# Mutating a nanobody against the FKBP-type domain of trigger factor

The starting design is a nanobody modelled with its CDR2 and CDR3 loops against the FKBP-type PPIase domain of trigger factor from Verminephrobacter eiseniae.

Target sequence: GDGVTVDFEGKIDGEPFANGKAENFRFVIGEGPMPKEFEDAVRGMKSGESKTFPLAFPTQYHGQEVAGKTADFLVTVKKIESAHLP

Starting nanobody: QVQLQESGGGLVQPGGSLRLSCAASGFTLSNYDMSWVRQAPGEGREWVSDIIPVFNLIFYADSVKGRFTIARDNVKNTLYLLMDSLKSDDTAVYYCARSASREFFSDPSVYDHWGQGTQVTVSS

Folding the sequences together gives this model.
Amino acid sequence: GDGVTVDFEGKIDGEPFANGKAENFRFVIGEGPMPKEFEDAVRGMKSGESKTFPLAFPTQYHGQEVAGKTADFLVTVKKIESAHLP
Amino acid sequence: QVQLQESGGGLVQPGGSLRLSCAASGFTLSNYDMSWVRQAPGEGREWVSDIIPVFNLIFYADSVKGRFTIARDNVKNTLYLLMDSLKSDDTAVYYCARSASREFFSDPSVYDHWGQGTQVTVSS
Repeated sequence: GDGVTVDFEGKIDGEPFANGKAENFRFVIGEGPMPKEFEDAVRGMKSGESKTFPLAFPTQYHGQEVAGKTADFLVTVKKIESAHLP
Repeated sequence: QVQLQESGGGLVQPGGSLRLSCAASGFTLSNYDMSWVRQAPGEGREWVSDIIPVFNLIFYADSVKGRFTIARDNVKNTLYLLMDSLKSDDTAVYYCARSASREFFSDPSVYDHWGQGTQVTVSS
């Protein structure tokens, strides 16, 4: 997949949660570590575009502060790079 | 082949400290959700802590929060559990376990590989 550089901020019930915010975070679609739901949300976005989407944490997740809750993520795409594998 | 090997357990007095290690081979530790799970004599397994690469999330059971620290060393491909302020009810065999899925938001209670365990005994 493509390389994507984003800013993101996740909030649960309007409040930030630990490590739910990053600036200039780069990842490669399809290679992890981002959840599939996060990758799907950024698919088709253009550089400079922002989108809000929900991301539901599994109920079986051990962290009580997030388990079974839905975070609202604001994502801004900063840069899109075509996939080139050596 | 995937292998996990724990070490660092032992006998310690209440209030003492131990560092457990889990050497991983056959996979890159930082690509997987990893956990410490313990089992006291005559009891079921009790989850202790998770370390999750996505968002660098770390969770602890309430019974150990503030006393235990999970960490990983990606160069050594080793997971750690630093245990401080140990109490008698921390006595257990401690296992490191790898989540069955590489994906964030997998069910962390589904583990596909376990170490052999290391005994921690806290006695007054």

Numbering is sequential along each chain, with no antibody scheme. Binder F55 sits among target F8, M34 and F73, while binder F104 and F105 cover a hydrophobic patch around target P35 and F57. Binder W47 and D50 hydrogen-bond to target H62, and binder F59 lies along the same loop.

All structures and binding effects here come from computed complexes, not from measurement. Each candidate is made from the template, the best design so far, and compared with it. Mutations always refer to the binder.

1. What does D50N + F59Y + Y111L do to the starting design? It is predicted to be harmful. In the template, D50 hydrogen-bonds to target H62, Y111 grazes that histidine, and F59 rests against target Y61, G63, E65 and V66. Removing a charge or adding a hydroxyl may disturb the fit to this loop, but the candidate cannot be placed reliably, so its contacts are unknown.

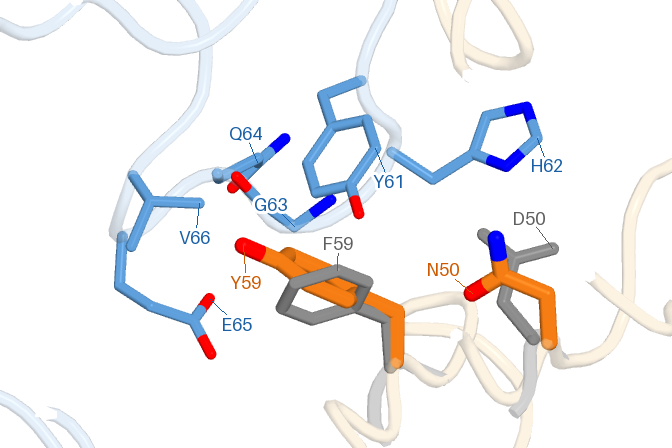
F59Y and D50N are overlaid on the earlier pose near target Y61, H62 and E65, with old side chains gray, new ones orange and target residues blue. In every panel, a dashed line is a polar contact in that particular model; the text goes by what most predictions agree on, which may be fewer bonds.

2. How does F55Q fare? It is predicted to bind more weakly. Binder F55 nestles against target F8, M34 and F73, and makes a backbone hydrogen bond to target N19. With glutamine, no dependable pose emerges. A polar amide is probably a poor substitute for an aromatic ring among such greasy neighbors.

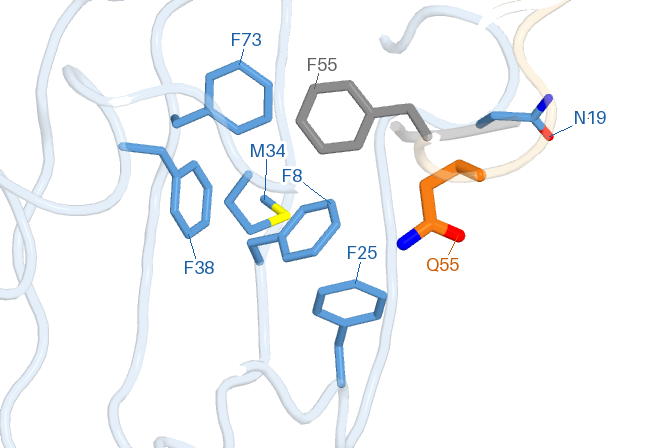
F55Q is overlaid on the earlier pose among target F8, M34 and F73.

3. What about F55D at the same position? This is also expected to reduce affinity, and the binding geometry is uncertain. Aspartate would fill less of the space between target F8, M34 and F73, and burying its charge would be costly. Together, the two single mutations suggest that this pocket favors hydrophobic bulk.

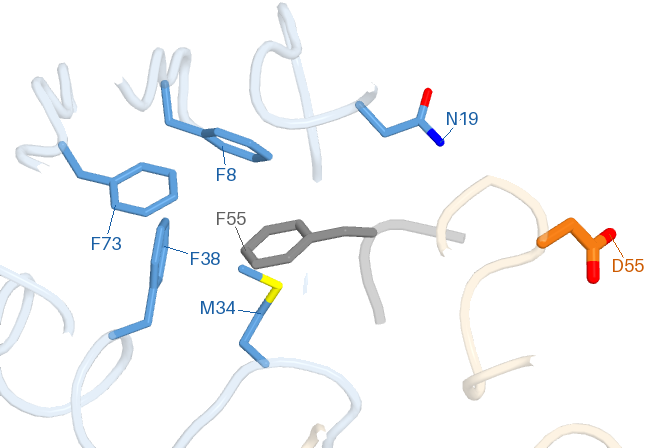
F55D is overlaid on the earlier pose near target F8, N19, M34 and F73.

4. What follows from D50T + F104Y + P108N? The candidate is less likely to bind, by the model. Template F104 contacts target P35, F57 and Y61, while P108 leans on target Q60 and Y61. Both become more polar, and threonine may not reach target H62 as D50 does. Without a trustworthy pose, these possible causes remain guesses.

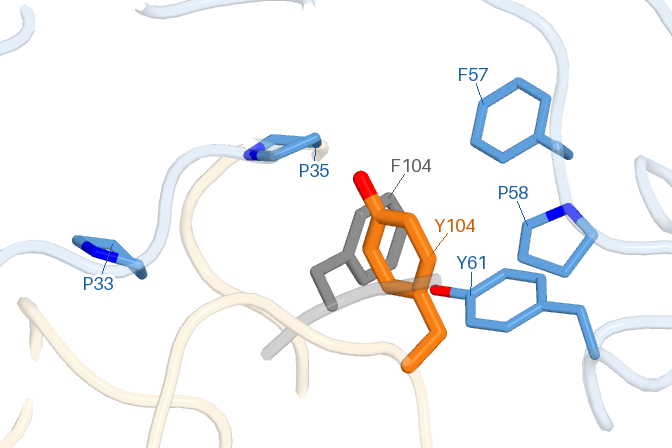
F104Y is shown with target P35, F57 and Y61.

5. How does D50E + L57F + F104L compare? It is predicted to be harmful. Glutamate keeps the charge facing target H62 but lengthens its reach. Phenylalanine adds bulk where binder L57 only brushes target A18, N19 and Y61, and leucine replaces the ring beside target P35, F57 and Y61. The new contacts are unresolved, and no single mutation can be blamed.

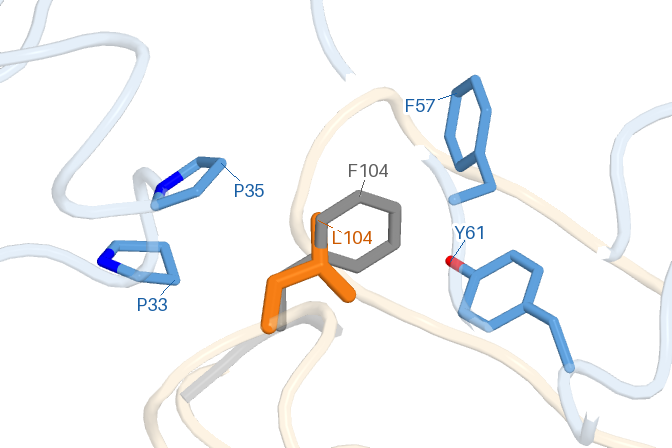
F104L is shown beside target P33, P35, F57 and Y61.

6. What is the effect of D50S + F59Y + F104W? Weaker binding is predicted, with no convincing placement on the target. Serine may be too short to keep the hydrogen bond to target H62, or the larger aromatics may crowd target Y61, which both original phenylalanines touch.

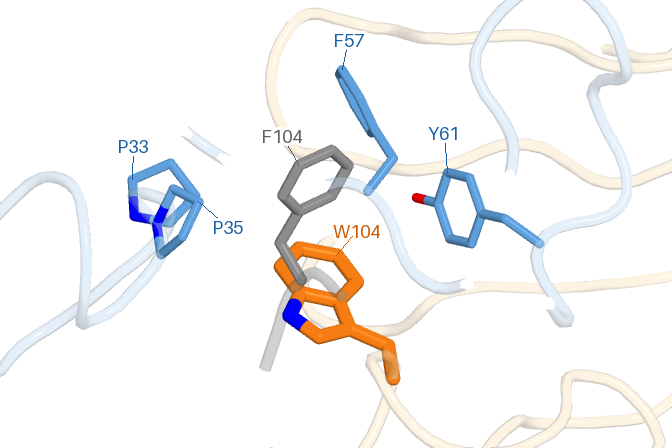
F104W is overlaid on the earlier pose near target P35, F57 and Y61.

7. Where does V54Y + F55S + P108Y lead? It is expected to reduce affinity. Tyrosines replace compact residues, V54 against target P33, M34 and P35, and P108 against target Q60 and Y61. Serine removes the ring from the pocket at target F8 and F73. The pose is uncertain, but candidates 2 and 3 suggest that losing this ring could be enough.

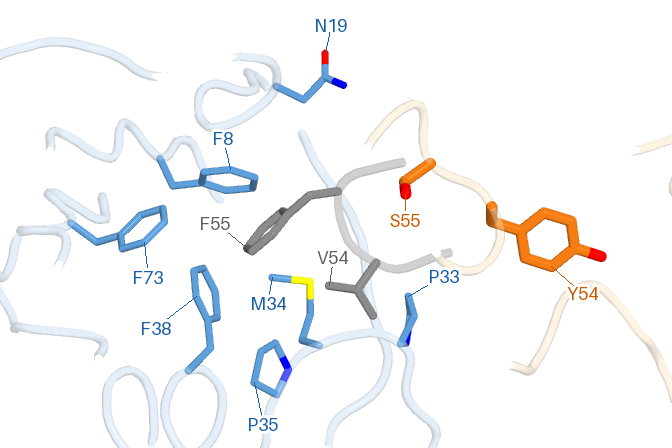
F55S and V54Y are overlaid on the earlier pose near target F8, P33, M34 and F73.

8. What happens with N31K + R102K + F104L? It is predicted to bind more tightly and becomes the template. K31 lightly touches target E31, where N31 had no steady partner, perhaps aided by charge attraction. Position 102 has no lasting contact before or after. L104 meets target P33 in place of P35, F57 and Y61, while binder L57 gains contact with target F57. This repacking may help, though the credit belongs to the set.

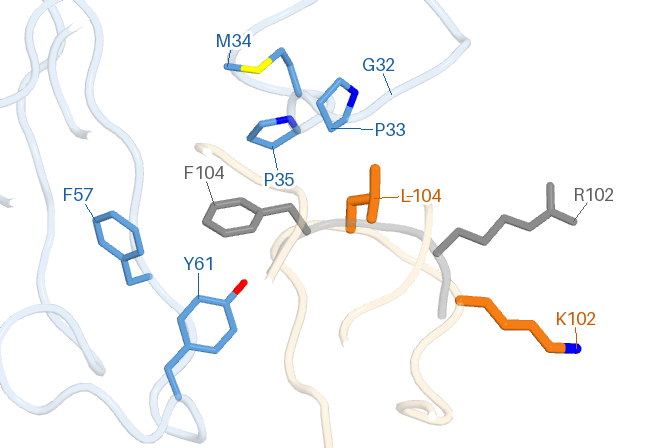
F104L and R102K are shown with target P33, P35, F57 and Y61.

9. How does D33V + I58K + S101L perform? It is much less likely to bind, by the model, which finds no reliable arrangement. Template D33 only skims target Y61, and neither I58 nor S101 steadily touches the target. The contacts do not explain so large a loss.

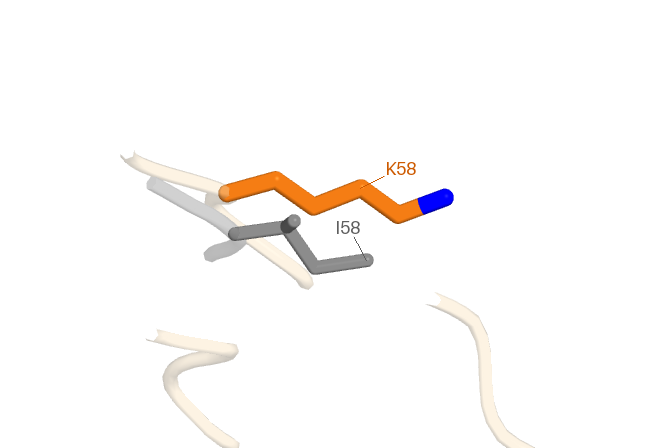
I58K is shown with no target residue close enough to draw.

10. And what of D33V + A100S + S101L? It is predicted to be helpful, and all three mutations are carried forward. Position 33 gives up its faint contact with target Y61, but two previously idle positions engage. S100 rests on target P33, while L101 lies against target M34 and P35 and forms a backbone-to-backbone hydrogen bond with P33. Leucine plausibly suits this nonpolar stretch. The pose also shifts: binder K31 meets target F25 and hydrogen-bonds to the backbone of target R26, binder Y32 reaches target P33, and binder W47 and D50 lose their hydrogen bonds to target H62. The contrast with candidate 9 could reflect keeping I58, adding S100, or both.

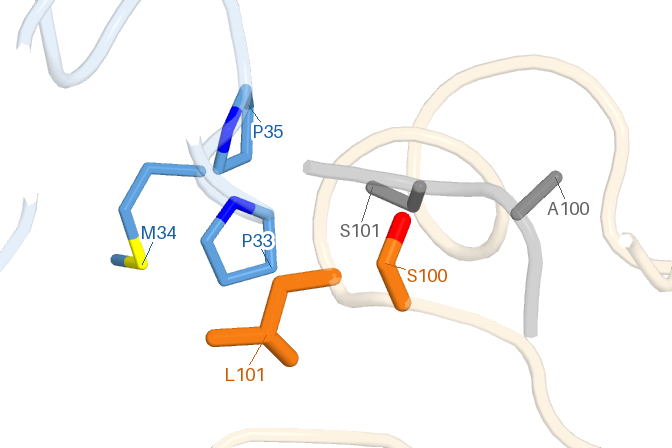
S101L and A100S are shown with target P33, M34 and P35, the old binder overlaid on the new pose.

11. What does V54I + K102R + F105K bring? It is predicted to bind far more weakly, and its contacts cannot be assigned. In the shifted template, V54 touches target F8 and F25, K102 bonds backbone to backbone with target P33, and F105 sits among target P35, L55, A56, F57 and F73. A charge in that hydrophobic patch is a plausible culprit, though it is not tested alone.

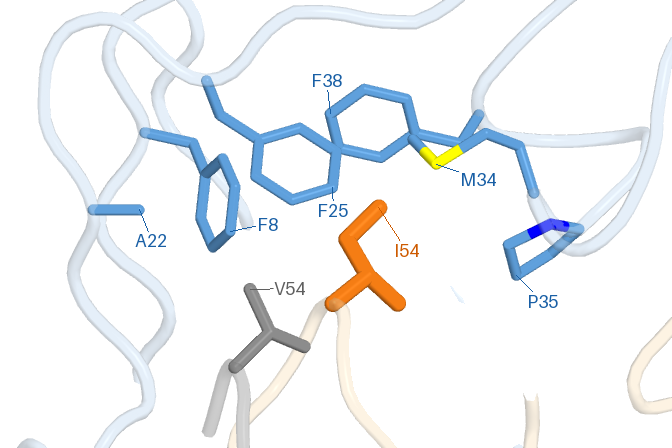
V54I is shown near target F8, F25 and M34.

12. How does I52D affect binding? It is expected to reduce affinity. Binder I52 grazes target Y61, whereas aspartate finds no steady partner. Binder W47 and D50 regain their hydrogen bonds to target H62, but D50 loses its newer bond to target Y61, K31 leaves target F25, and V54 leaves target F8. Restoring the histidine bonds apparently does not repay these losses.

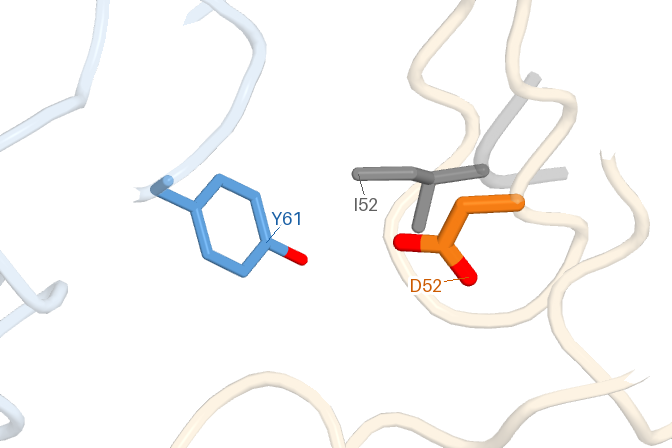
I52D is shown with target Y61.

13. What comes of D50T + F55Y + F105V? It is predicted to be very harmful, leaving no credible pose. The mutations replace the aspartate bonded to target Y61, add a hydroxyl among target F8, F17 and F73, and shrink the side chain covering target P35, L55 and F57. Any of these could contribute.

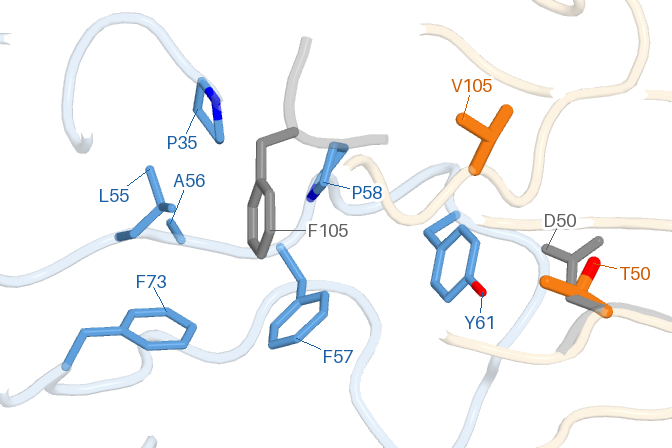
F105V and D50T are overlaid on the earlier pose near target P35, L55, F57 and Y61.

14. What does D50P do alone? It is expected to reduce affinity greatly, and the model cannot settle the nanobody on the target. Proline cannot reproduce aspartate's side-chain hydrogen bonding near target Y61. It also lacks a backbone NH and may distort the strand leading into CDR2, so the cost need not come from one lost bond.

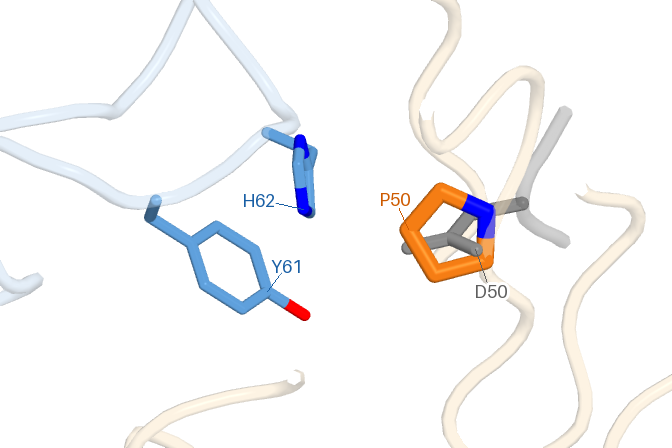
D50P is shown beside target Y61 and H62.

15. How does M34L fare? It is expected to enhance affinity and joins the template. Neither methionine nor leucine at this CDR1 position makes steady contact with the target, yet binder K31 gains contacts with target F27 and P33. The effect is probably indirect: this position usually points into the nanobody core, where leucine may adjust how the loop sits.

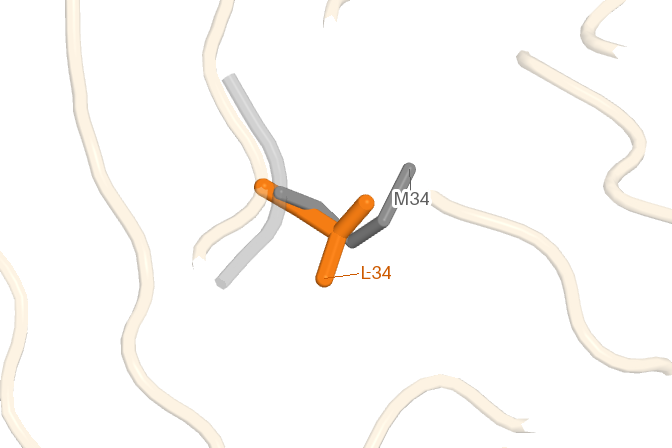
Binder mutation M34L is shown with no target residue near enough to draw.

16. What is the result of S100A + K102R + F105D? The candidate is far less likely to bind, by the model, and its placement is unresolved. Template S100 and K102 both engage target P33, the latter through backbone atoms that arginine also has. F105D exchanges the ring against target P35, L55, A56 and F57 for a short acid. That seems the likeliest cause, although K102R is also shared with candidate 11.

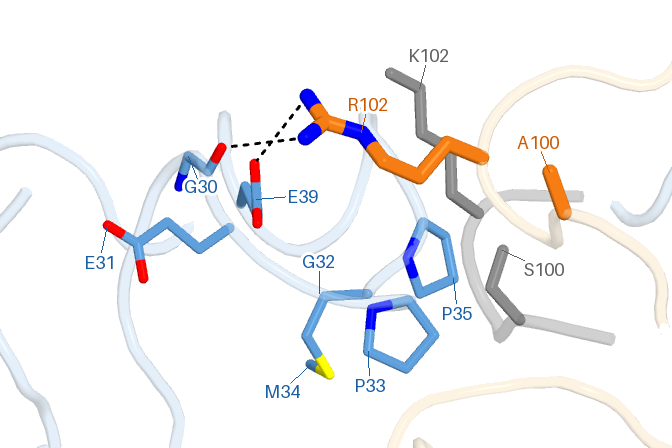
K102R and S100A are shown near target E31, P33 and P35.

17. What does S106K do? It is predicted to be harmless but brings no clear gain, so the template stays. Serine and lysine alike only brush target P58 and Q60, suggesting an edge position where the longer side chain can face solvent.

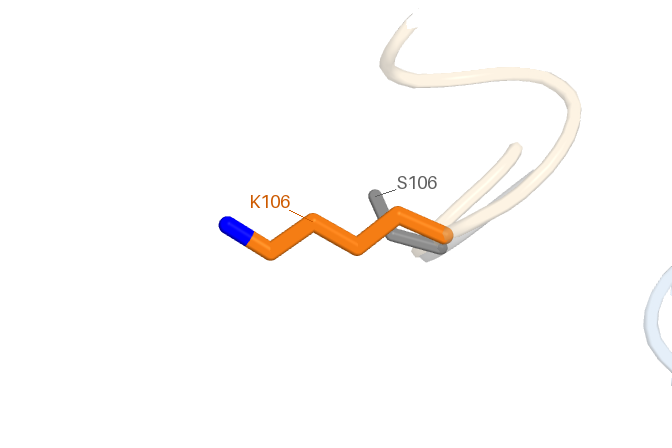
S106K is shown with no target residue close enough to draw.

The best design is candidate 15, which carries N31K + D33V + M34L + A100S + S101L + R102K + F104L. It is predicted to bind far better than the start, with moderate confidence in the modelled interface.

Final nanobody: QVQLQESGGGLVQPGGSLRLSCAASGFTLSKYVLSWVRQAPGEGREWVSDIIPVFNLIFYADSVKGRFTIARDNVKNTLYLLMDSLKSDDTAVYYCARSSLKELFSDPSVYDHWGQGTQVTVSS

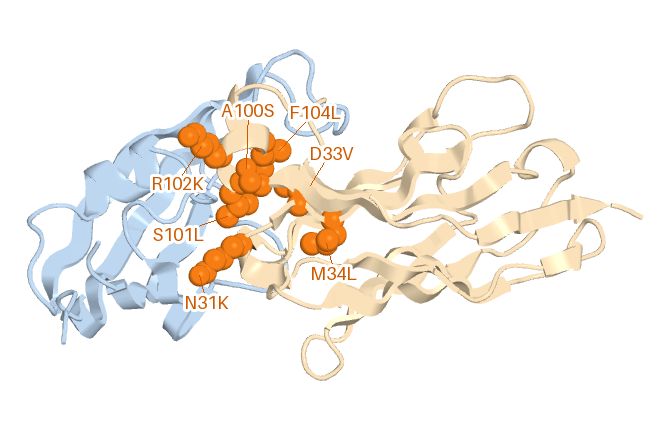
The final complex is shown with the target pale blue, the binder pale orange and side chains that differ from the start as orange spheres.

For this target, the predictions favor two hydrophobic anchors: binder F55 against target F8, F17 and F73, and binder F105 against target P35, L55, A56 and F57. Single mutations support the first, while the case for the second rests on combined ones.

They also favor a close fit around target P33, with a small residue at binder position 100, a hydrophobic leucine at 101, and backbone hydrogen bonds from 101 and 102. Binder Y32 joins them, and the long side chain of K31 spans target F25, F27 and P33, apparently helped by binder L34. Around target Y61, the favored binder offers a hydrogen-bonding aspartate at 50 and nonpolar surfaces from F59, L104 and P108.

The predictions argue against polar or charged replacements for F55, aspartate at 52, proline at 50 and, less directly, small or charged residues at 105. Added charge appears better tolerated at the rim, as with lysine at 106.